Mutational analysis of a minibinder against a Flavobacteriales serine hydrolase domain-containing protein

The site on this target posed a problem of mixed chemistry. Its helices displayed greasy side chains close to lysines, glutamines and tyrosines, so a binder had to cover nonpolar surface without stranding polar groups. The target was a serine hydrolase domain-containing protein from Flavobacteriales, possibly only one domain of it, and the binder had 90 residues.

Target sequence: MANEATQQKLNTQTVFELASVSKQFTAMGIVLLAKQGKLNYDDKMSKYIPELSFYGDITIRHLLHHTAGLPDYMALFEQHWDKTKFAVNQDIVNLMATHQPAVLFQPNEKYEYSNTGYALLGLIIEKASKNPFLPI

Starting binder sequence: QRRSRRREMTEERILRNLLISGRNLARRTGNEKLQEAFDKTLEEFDEEFGGDPVEIDDDDEFPEDFTEEQFREMFKQIRRLFRRLRRRRR

In silico complex, binder last:
């Protein structure tokens, strides 16, 4: 199911909710927020996720294009996560902020498909879409 | 590259991928009318912006369990984004 209320009209808020389960909805959500003026593609990731400011100049554009160089979060979960608990995207942030895994490369140096980057974009959508000026 | 051109290239790539994924979903679900609508919109897009060959990973596709109404609404939202991109270009 794309959504529990499959008979509801697909709108901007529904797109934001689906961003957690589809990279295409994640990308669509970013474009919609940019259209609304709620974010810019060259904003630093740390504007929305200040806990990760130590990663420096990574931007929303880098995350969208798989050129951010962020490490795979699955290794952090394998090593540090209580396997009896459900995880959400904020848990990725918390583990990365705690353990500060090294980047694989500097932004735009390479292309490497990144589940980490799109999980962080989902969180950015969540934070930016709760802006009180965002129309629903 | 110029900053304005880089922003347009990013949205162009994303929007083209949305059109391809929507066409693929219409094909997988047997929705011939929406498949034709996505195909025509993709032709319009490529005439305006040029199309780079880009494959969509299976992991990146839209989920299949939309109602017909939801699917039509998704197409309308994608067309709105396309029209906005065209206006900024002009």
């Amino acid at each position: 199911m794309a959504n529990e209320a499959t008979q509801q009209k697909l709108n901007t808020q529904t797109v934001f909710e689906l961003a957690s389960v589809s990279k295409q909805f994640t990308a669509m959500g970013i474009v919609l927020l940019a259209k609304q003026g709620k974010l810019n593609y060259d904003d630093k990731m740390s504007k929305y996720i200040p806990e990760l400011s130590f990663y420096g100049d990574i931007t929303i554009r880098h995350l969208l294009h798989h050129t951010a160089g962020l490490p795979d979060y699955m290794a952090l979960f394998e090593q540090h996560w209580d396997k009896t608990k459900f995880a959400v995207n904020q848990d990725i942030v918390n583990l990365m902020a705690t353990h500060q895994p090294a980047v694989l490369f500097q932004p735009n140096e390479k292309y490497e498909y990144s589940n980490t980057g799109y999980a962080l974009l989902g969180l950015i959508i969540e934070k930016a879409s709760k802006n009180p000026f965002l129309p629903i | 590259q110029r900053r304005s051109r880089r922003r347009e290239m990013t949205e162009e790539r994303i929007l083209r991928n949305l059109l391809i994924s929507g066409r693929n979903l219409a094909r997988r679900t047997g929705n011939e009318k929406l498949q034709e609508a996505f195909d025509k919109t993709l032709e319009e897009f490529d005439e305006e912006f040029g199309g780079d060959p880009v494959e969509i990973d299976d992991d990146d596709e839209f989920p299949e369990d939309f109602t017909e109404e939801q699917f039509r609404e998704m197409f309308k939202q994608i067309r709105r984004l396309f029209r906005r991109l065209r206006r900024r270009r002009r």

All structures, and every gain, loss or tie in binding, were computational estimates rather than measurements. Each mutant was built from and compared with the working design, the best one found up to that point.

In the starting model, binder helix 2 lay against target Q24, A27, M28, V31 and L64, and binder helix 4 against target F25, M28, V31, L32 and K35. A binder loop between them reached target L18, S22, Q24 and F25.

The first mutant combined E to Q at position 11 with I to E at position 56. Binder E11, in helix 2, had leaned against and hydrogen-bonded to target Y41, while loop residue I56 had no consistent contact. Next to the working design, this mutant was predicted to bind far worse. No reliable pose emerged. Neutralizing E11 may have weakened its hydrogen bond, but the two mutations could not be separated.

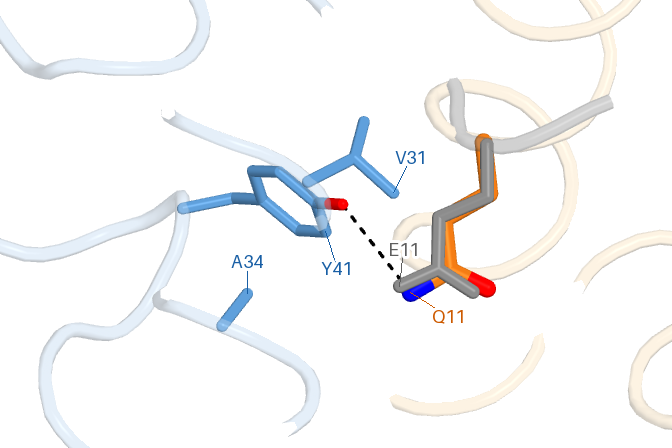
E to Q at position 11 near target V31, A34 and Y41, with the old side chain gray, the new one orange and target residues blue. In every panel, a dashed line is a polar contact in that particular model; the text counts only contacts that most of the models share.

R to M at position 13 was paired with F to L at position 62. Binder R13, in helix 2, had rested on target H65, and loop residue F62 on target Q24 and F25. This form was predicted to grip the target much less tightly. Its placement was uncertain. Losing either the long charged side chain or the aromatic ring could have been responsible.

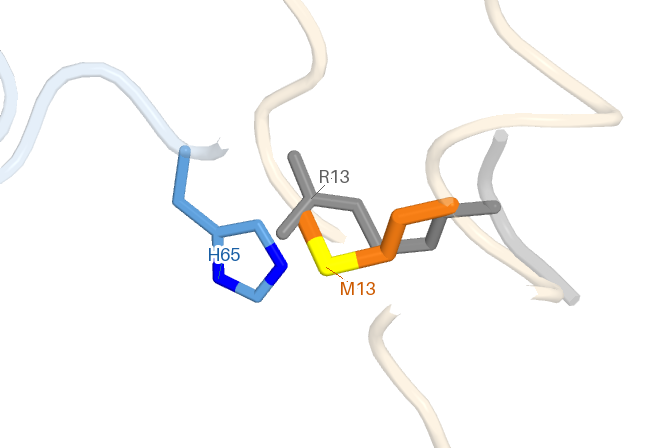
R to M at position 13 beside target H65.

Q to F at position 70 altered a helix 4 residue with no lasting target contact. When it was introduced, predicted binding declined sharply. The complex could not be modelled with confidence, and the original contacts offered no explanation.

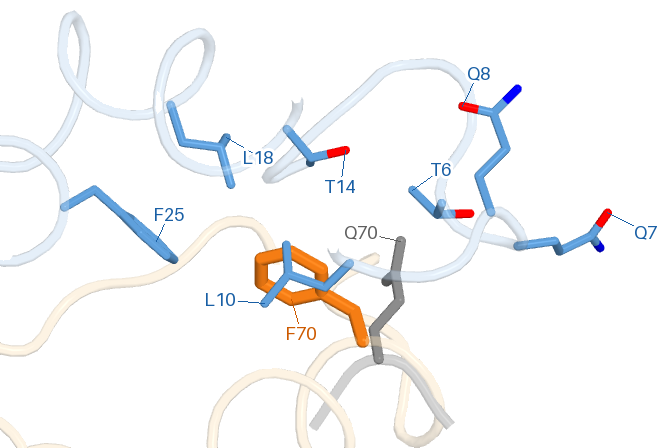
Q to F at position 70, overlaid on the earlier pose near target L10, T14, L18 and F25.

I to F at position 14 changed a helix 2 residue nestled against target A27, V31 and L64. Checked in silico, it looked like a major downgrade. No dependable pose was found. The rigid ring was probably too bulky for a space that accommodated isoleucine.

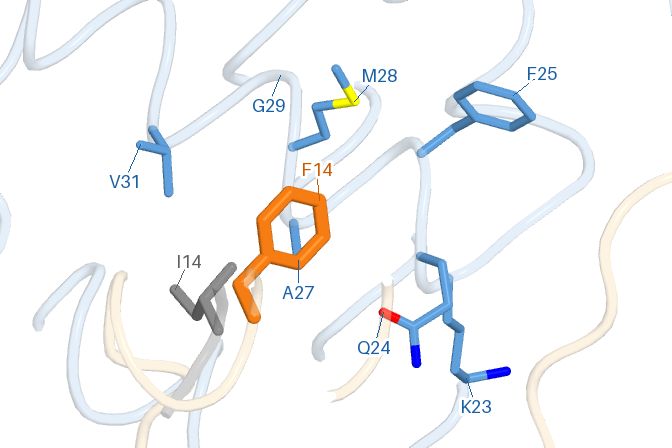
I to F at position 14, overlaid on the earlier pose near target A27, M28 and V31.

E to H at position 11 came with E to R at position 61. Binder E11 had hydrogen-bonded to target Y41, and loop residue E61 had grazed target S22. Computationally, this mutant bound very unfavorably compared with the working design. Its pose was unresolved. Both mutants lacking E11 had fared badly, suggesting a role for its carboxylate, although each carried a second mutation.

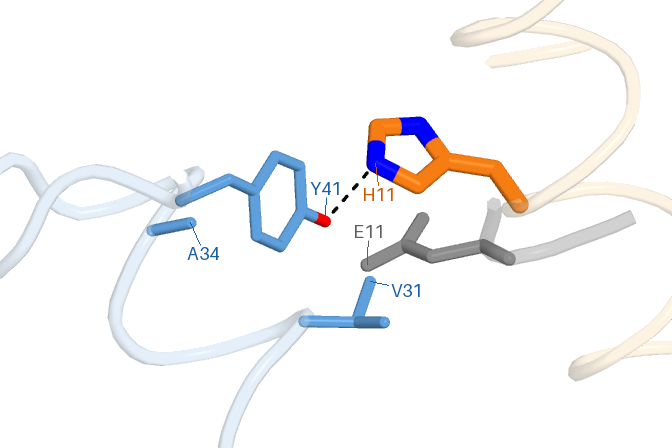
E to H at position 11 near target V31, A34 and Y41.

D to L at position 57 accompanied L to V at position 81. Binder D57, in the loop, had only brushed target Y113, whereas L81 in helix 4 had covered target V31 and L32. The pair was flagged as probably looser than the working design. The model gave no trustworthy arrangement. Valine is shorter and less suited to helices than leucine, a plausible cost, but the loop mutation may also have contributed.

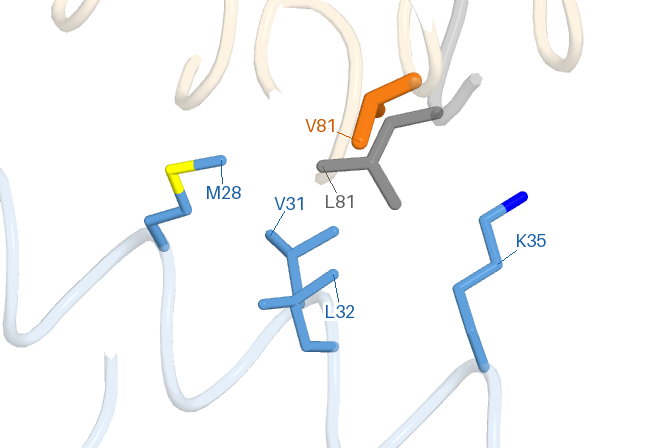
L to V at position 81 near target M28, V31, L32 and K35.

Q to A at position 70 returned to the helix 4 glutamine that had no regular partner on the target. Next to the working design, the mutant was predicted to bind worse. It could not be placed reliably. Since both a large and a small nonpolar replacement had lost ground, polarity may have mattered here more than size.

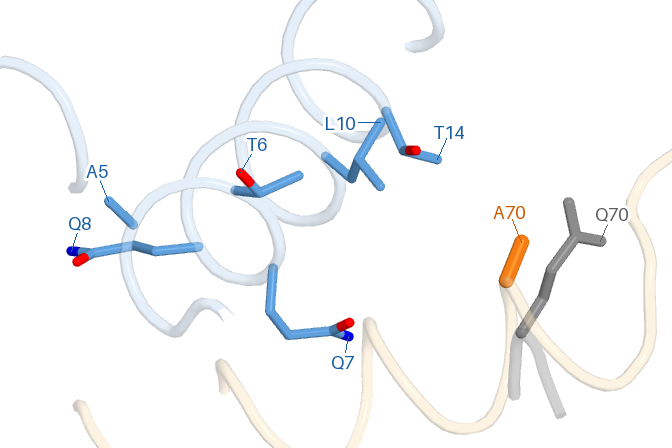
Q to A at position 70 near target T6, Q7, Q8 and L10.

R to E at position 3, in helix 1, was combined with D to L at position 65, in the loop. Neither original residue had engaged the target consistently. This form was predicted to hold the target far less tightly. No convincing pose resulted, and direct contacts did not account for the loss. The starting sequence therefore remained the working design.

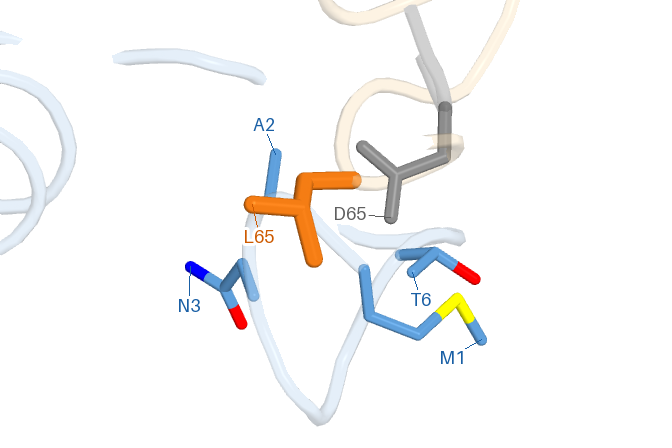
D to L at position 65, overlaid on the earlier pose near target M1, A2, N3 and T6.

M to L at position 74 replaced a helix 4 residue that lay on target F25. When it was introduced, predicted binding improved. Binder L74 touched both target F25 and M28, and binder F66 gained contact with target L10. The branched, less flexible side chain probably fitted this nonpolar patch more snugly. The mutant became the working design.

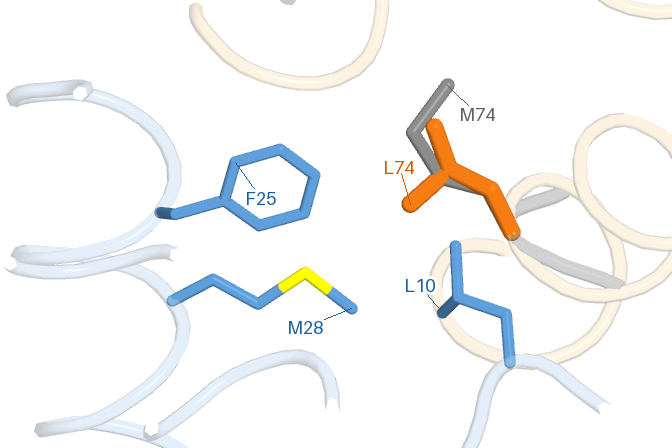
M to L at position 74 near target L10, F25 and M28.

L to A at position 18 was made together with R to D at position 88. Binder L18, in helix 2, had pressed on target Q24 and M28, while R88 in helix 4 had no stable contact. In silico, the pair looked like an upgrade. The pose shifted, with binder A18 settling on target F25 and M28 and binder D88 forming a salt bridge to target K35. Binder E11 also paired with that lysine and reached target V31, and binder I14 reached target M28. Binder R6 lost its links to target D42 and R61, but also escaped the like charge of the latter. Closer helix packing and better charge pairing could both have helped, and both mutations were carried forward.

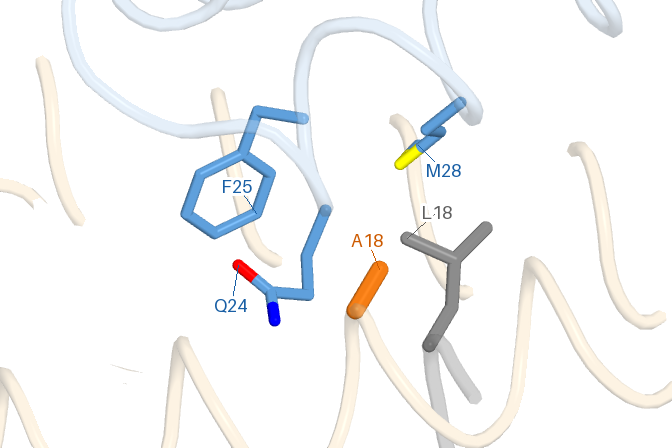
L to A at position 18 near target Q24, F25 and M28.

E to P at position 61 altered a loop residue that now skimmed target V21. Computationally, the mutant bound comparably to the working design. The proline sat more fully against that valine, but contacts from binder S21 to target Q24, binder D60 to target S22 and binder F62 to target F25 disappeared. Gain and losses seemingly cancelled, and the mutation was not kept.

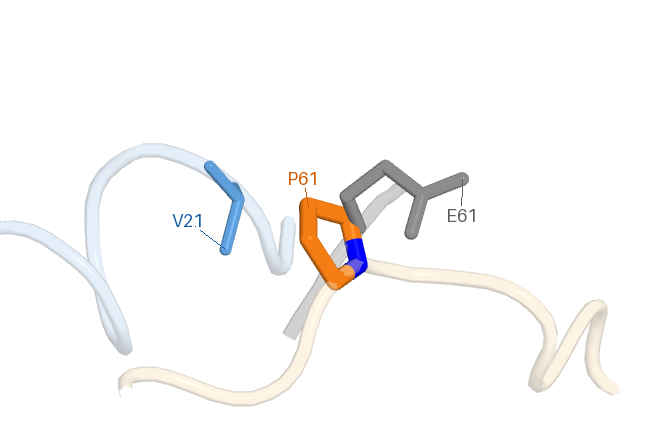
E to P at position 61 beside target V21.

D to E at position 60 lengthened a loop residue that had touched target V21 and S22 and hydrogen-bonded to the backbone of target K23. It was flagged as probably indistinguishable in binding from the working design. Binder E60 only grazed target V21, and binder F62 left target F25. These loop contacts appeared dispensable, and the aspartate stayed.

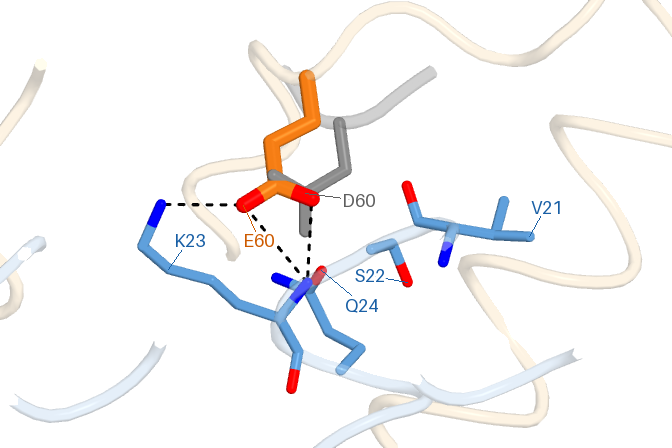
D to E at position 60 near target V21, S22, K23 and Q24.

D to L at position 88 replaced the helix 4 residue that formed a salt bridge with target K35. Next to the working design, this mutant was predicted to bind far worse. The leucine scarcely reached the lysine, and binder P63 and L81 lost contact with target L18 and M28, respectively. This single mutation suggested that the charge pair helped anchor the helix.

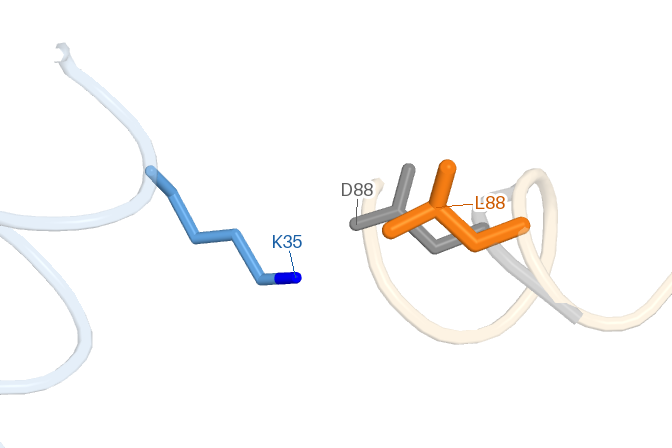
D to L at position 88 beside target K35.

D to G at position 60 removed the loop side chain that lay along target V21 and S22 and bonded to the target K23 backbone. The glycine form was predicted to grip less tightly. Only a marginal contact with target V21 remained. Because glutamate had shed the same contacts without penalty, added backbone flexibility was a likelier cause than the missing hydrogen bond.

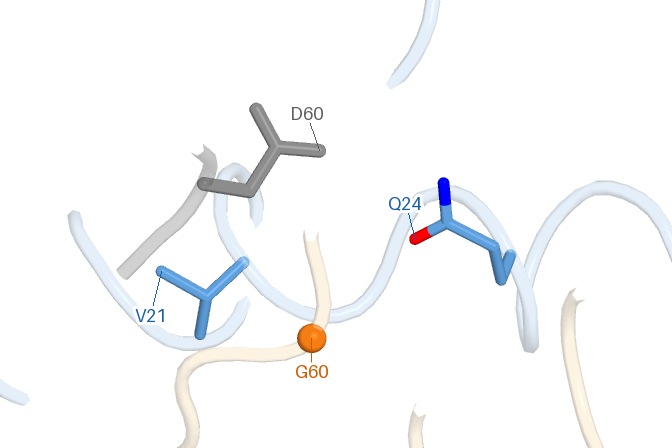
D to G at position 60 near target V21 and Q24, with the old binder overlaid on the new pose.

R to N at position 89 changed a residue in the binder's tail that had no persistent target contact. When it was introduced, predicted binding held steady. The asparagine also stayed clear of the target, which probably explained the tie, and it was not adopted.

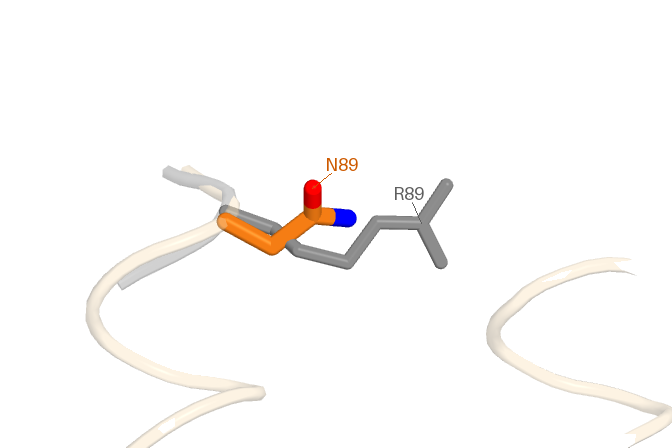
R to N at position 89, with no target residue close enough to be drawn.

R to F at position 84 replaced a helix 4 arginine that had lain along target K35 and hydrogen-bonded to its backbone. Checked in silico, it looked like an upgrade. The pose moved, and binder F84 spread across target L32, K35 and Q36, while binder Q77 and R80 also met target L32. Binder D60 drew away from target V21 and S22, and binder F62 from target F25. The ring probably buried the leucine and the lysine's hydrocarbon stem, while removing a positive charge beside that lysine. This mutant became the working design.

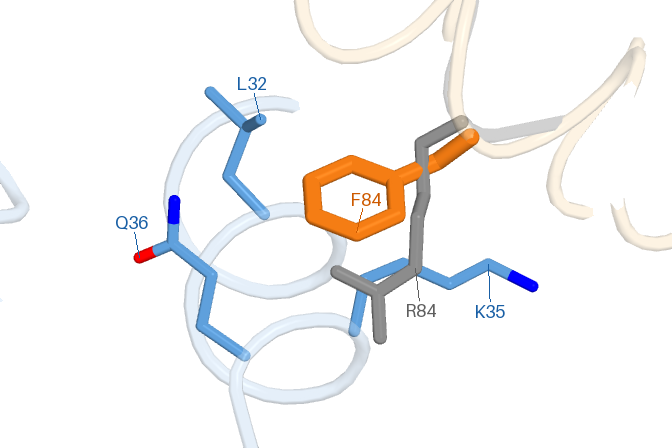
R to F at position 84 near target L32, K35 and Q36, with the old binder overlaid on the new pose.

D to Q at position 60 neutralized the loop aspartate, which in the new pose formed a salt bridge with target K23. Computationally, the mutant bound about as well as the working design. The glutamine found no consistent partner, and binder S21 lost contact with target Q24. Unlike the pair at binder D88, this salt bridge seemed to contribute little. The mutation was set aside.

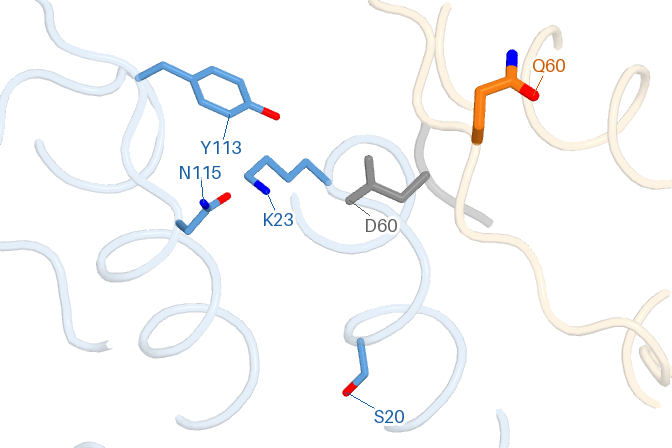
D to Q at position 60 near target S20, K23, Y113 and N115.

D to Q at position 60 was then combined with F to Y at position 71. Binder D60 had paired with target K23, while F71 in helix 4 had no regular target contact. The combination was flagged as probably looser than the working design. Binder Q60 brushed target V21, binder Y71 stayed off the target, and binder S21 again left target Q24. Since the glutamine alone had been neutral, the tyrosine was implicated, perhaps because its hydroxyl disturbed the binder's own packing.

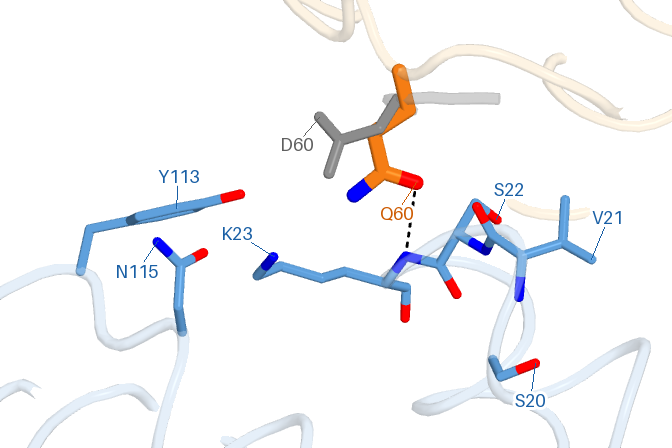
D to Q at position 60 near target V21, S22, K23 and Y113.

T to M at position 10, just before helix 2, was paired with Q to R at position 70 in helix 4. Neither original residue made a lasting target contact in the working design. Next to that design, the mutant was predicted to bind about equally well. In a shifted pose, binder M10 lay on target Y41 and H65 and binder R7 reached target Y41, but binder S21 left target Q24. Binder R70 remained unengaged. Its apparent tolerance fitted a polar preference at position 70, although the methionine could have masked a cost. Neither mutation was retained.

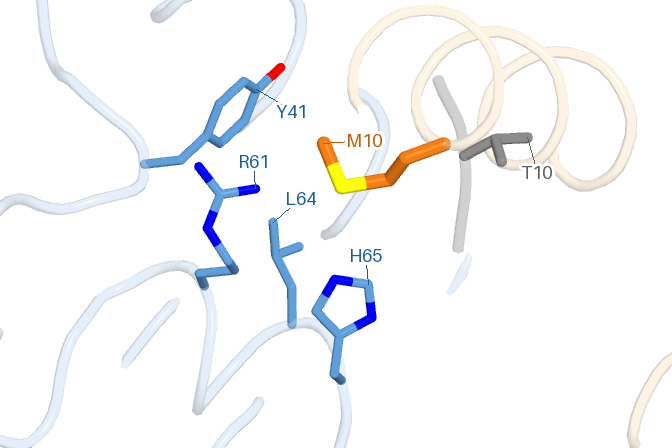
T to M at position 10 near target Y41, R61, L64 and H65.

The best design overall carried L to A at position 18, M to L at position 74, R to F at position 84 and R to D at position 88. It was predicted to bind far better than the starting design, and its interface was modelled with confidence.

Final binder sequence: QRRSRRREMTEERILRNALISGRNLARRTGNEKLQEAFDKTLEEFDEEFGGDPVEIDDDDEFPEDFTEEQFRELFKQIRRLFRFLRRDRR

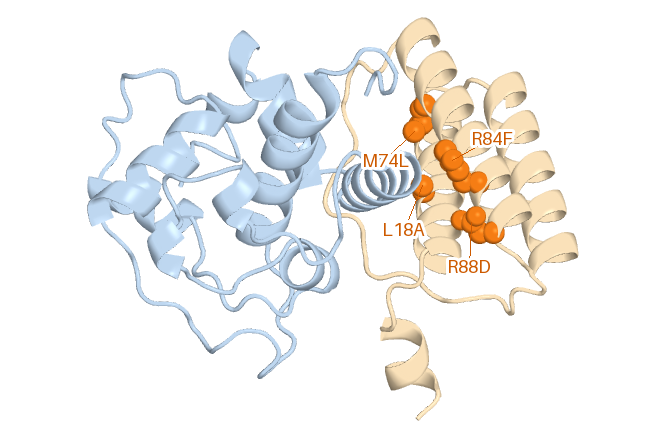
The final complex, with the target pale blue, the binder pale orange and side chains that differ from the start as orange spheres.

Taken together, the predictions favored two binder helices covering the nonpolar patch of target F25, M28, V31 and L32. They preferred isoleucine to phenylalanine at binder position 14, leucine at 74, and an aromatic ring at 84 against target L32, K35 and Q36. Binder I78 and L81 completed this surface, along with a small A18 whose benefit was never isolated. At the edge, the models favored acids facing target K35, most clearly binder D88 and more tentatively E11, which also hydrogen-bonded to target Y41.

Binder loop positions 60 and 61 were more forgiving, and position 89 accepted a neutral side chain. The predictions argued against extra bulk at binder position 14, leucine in place of the acid at 88, glycine at 60, nonpolar residues at 70 and probably tyrosine at 71.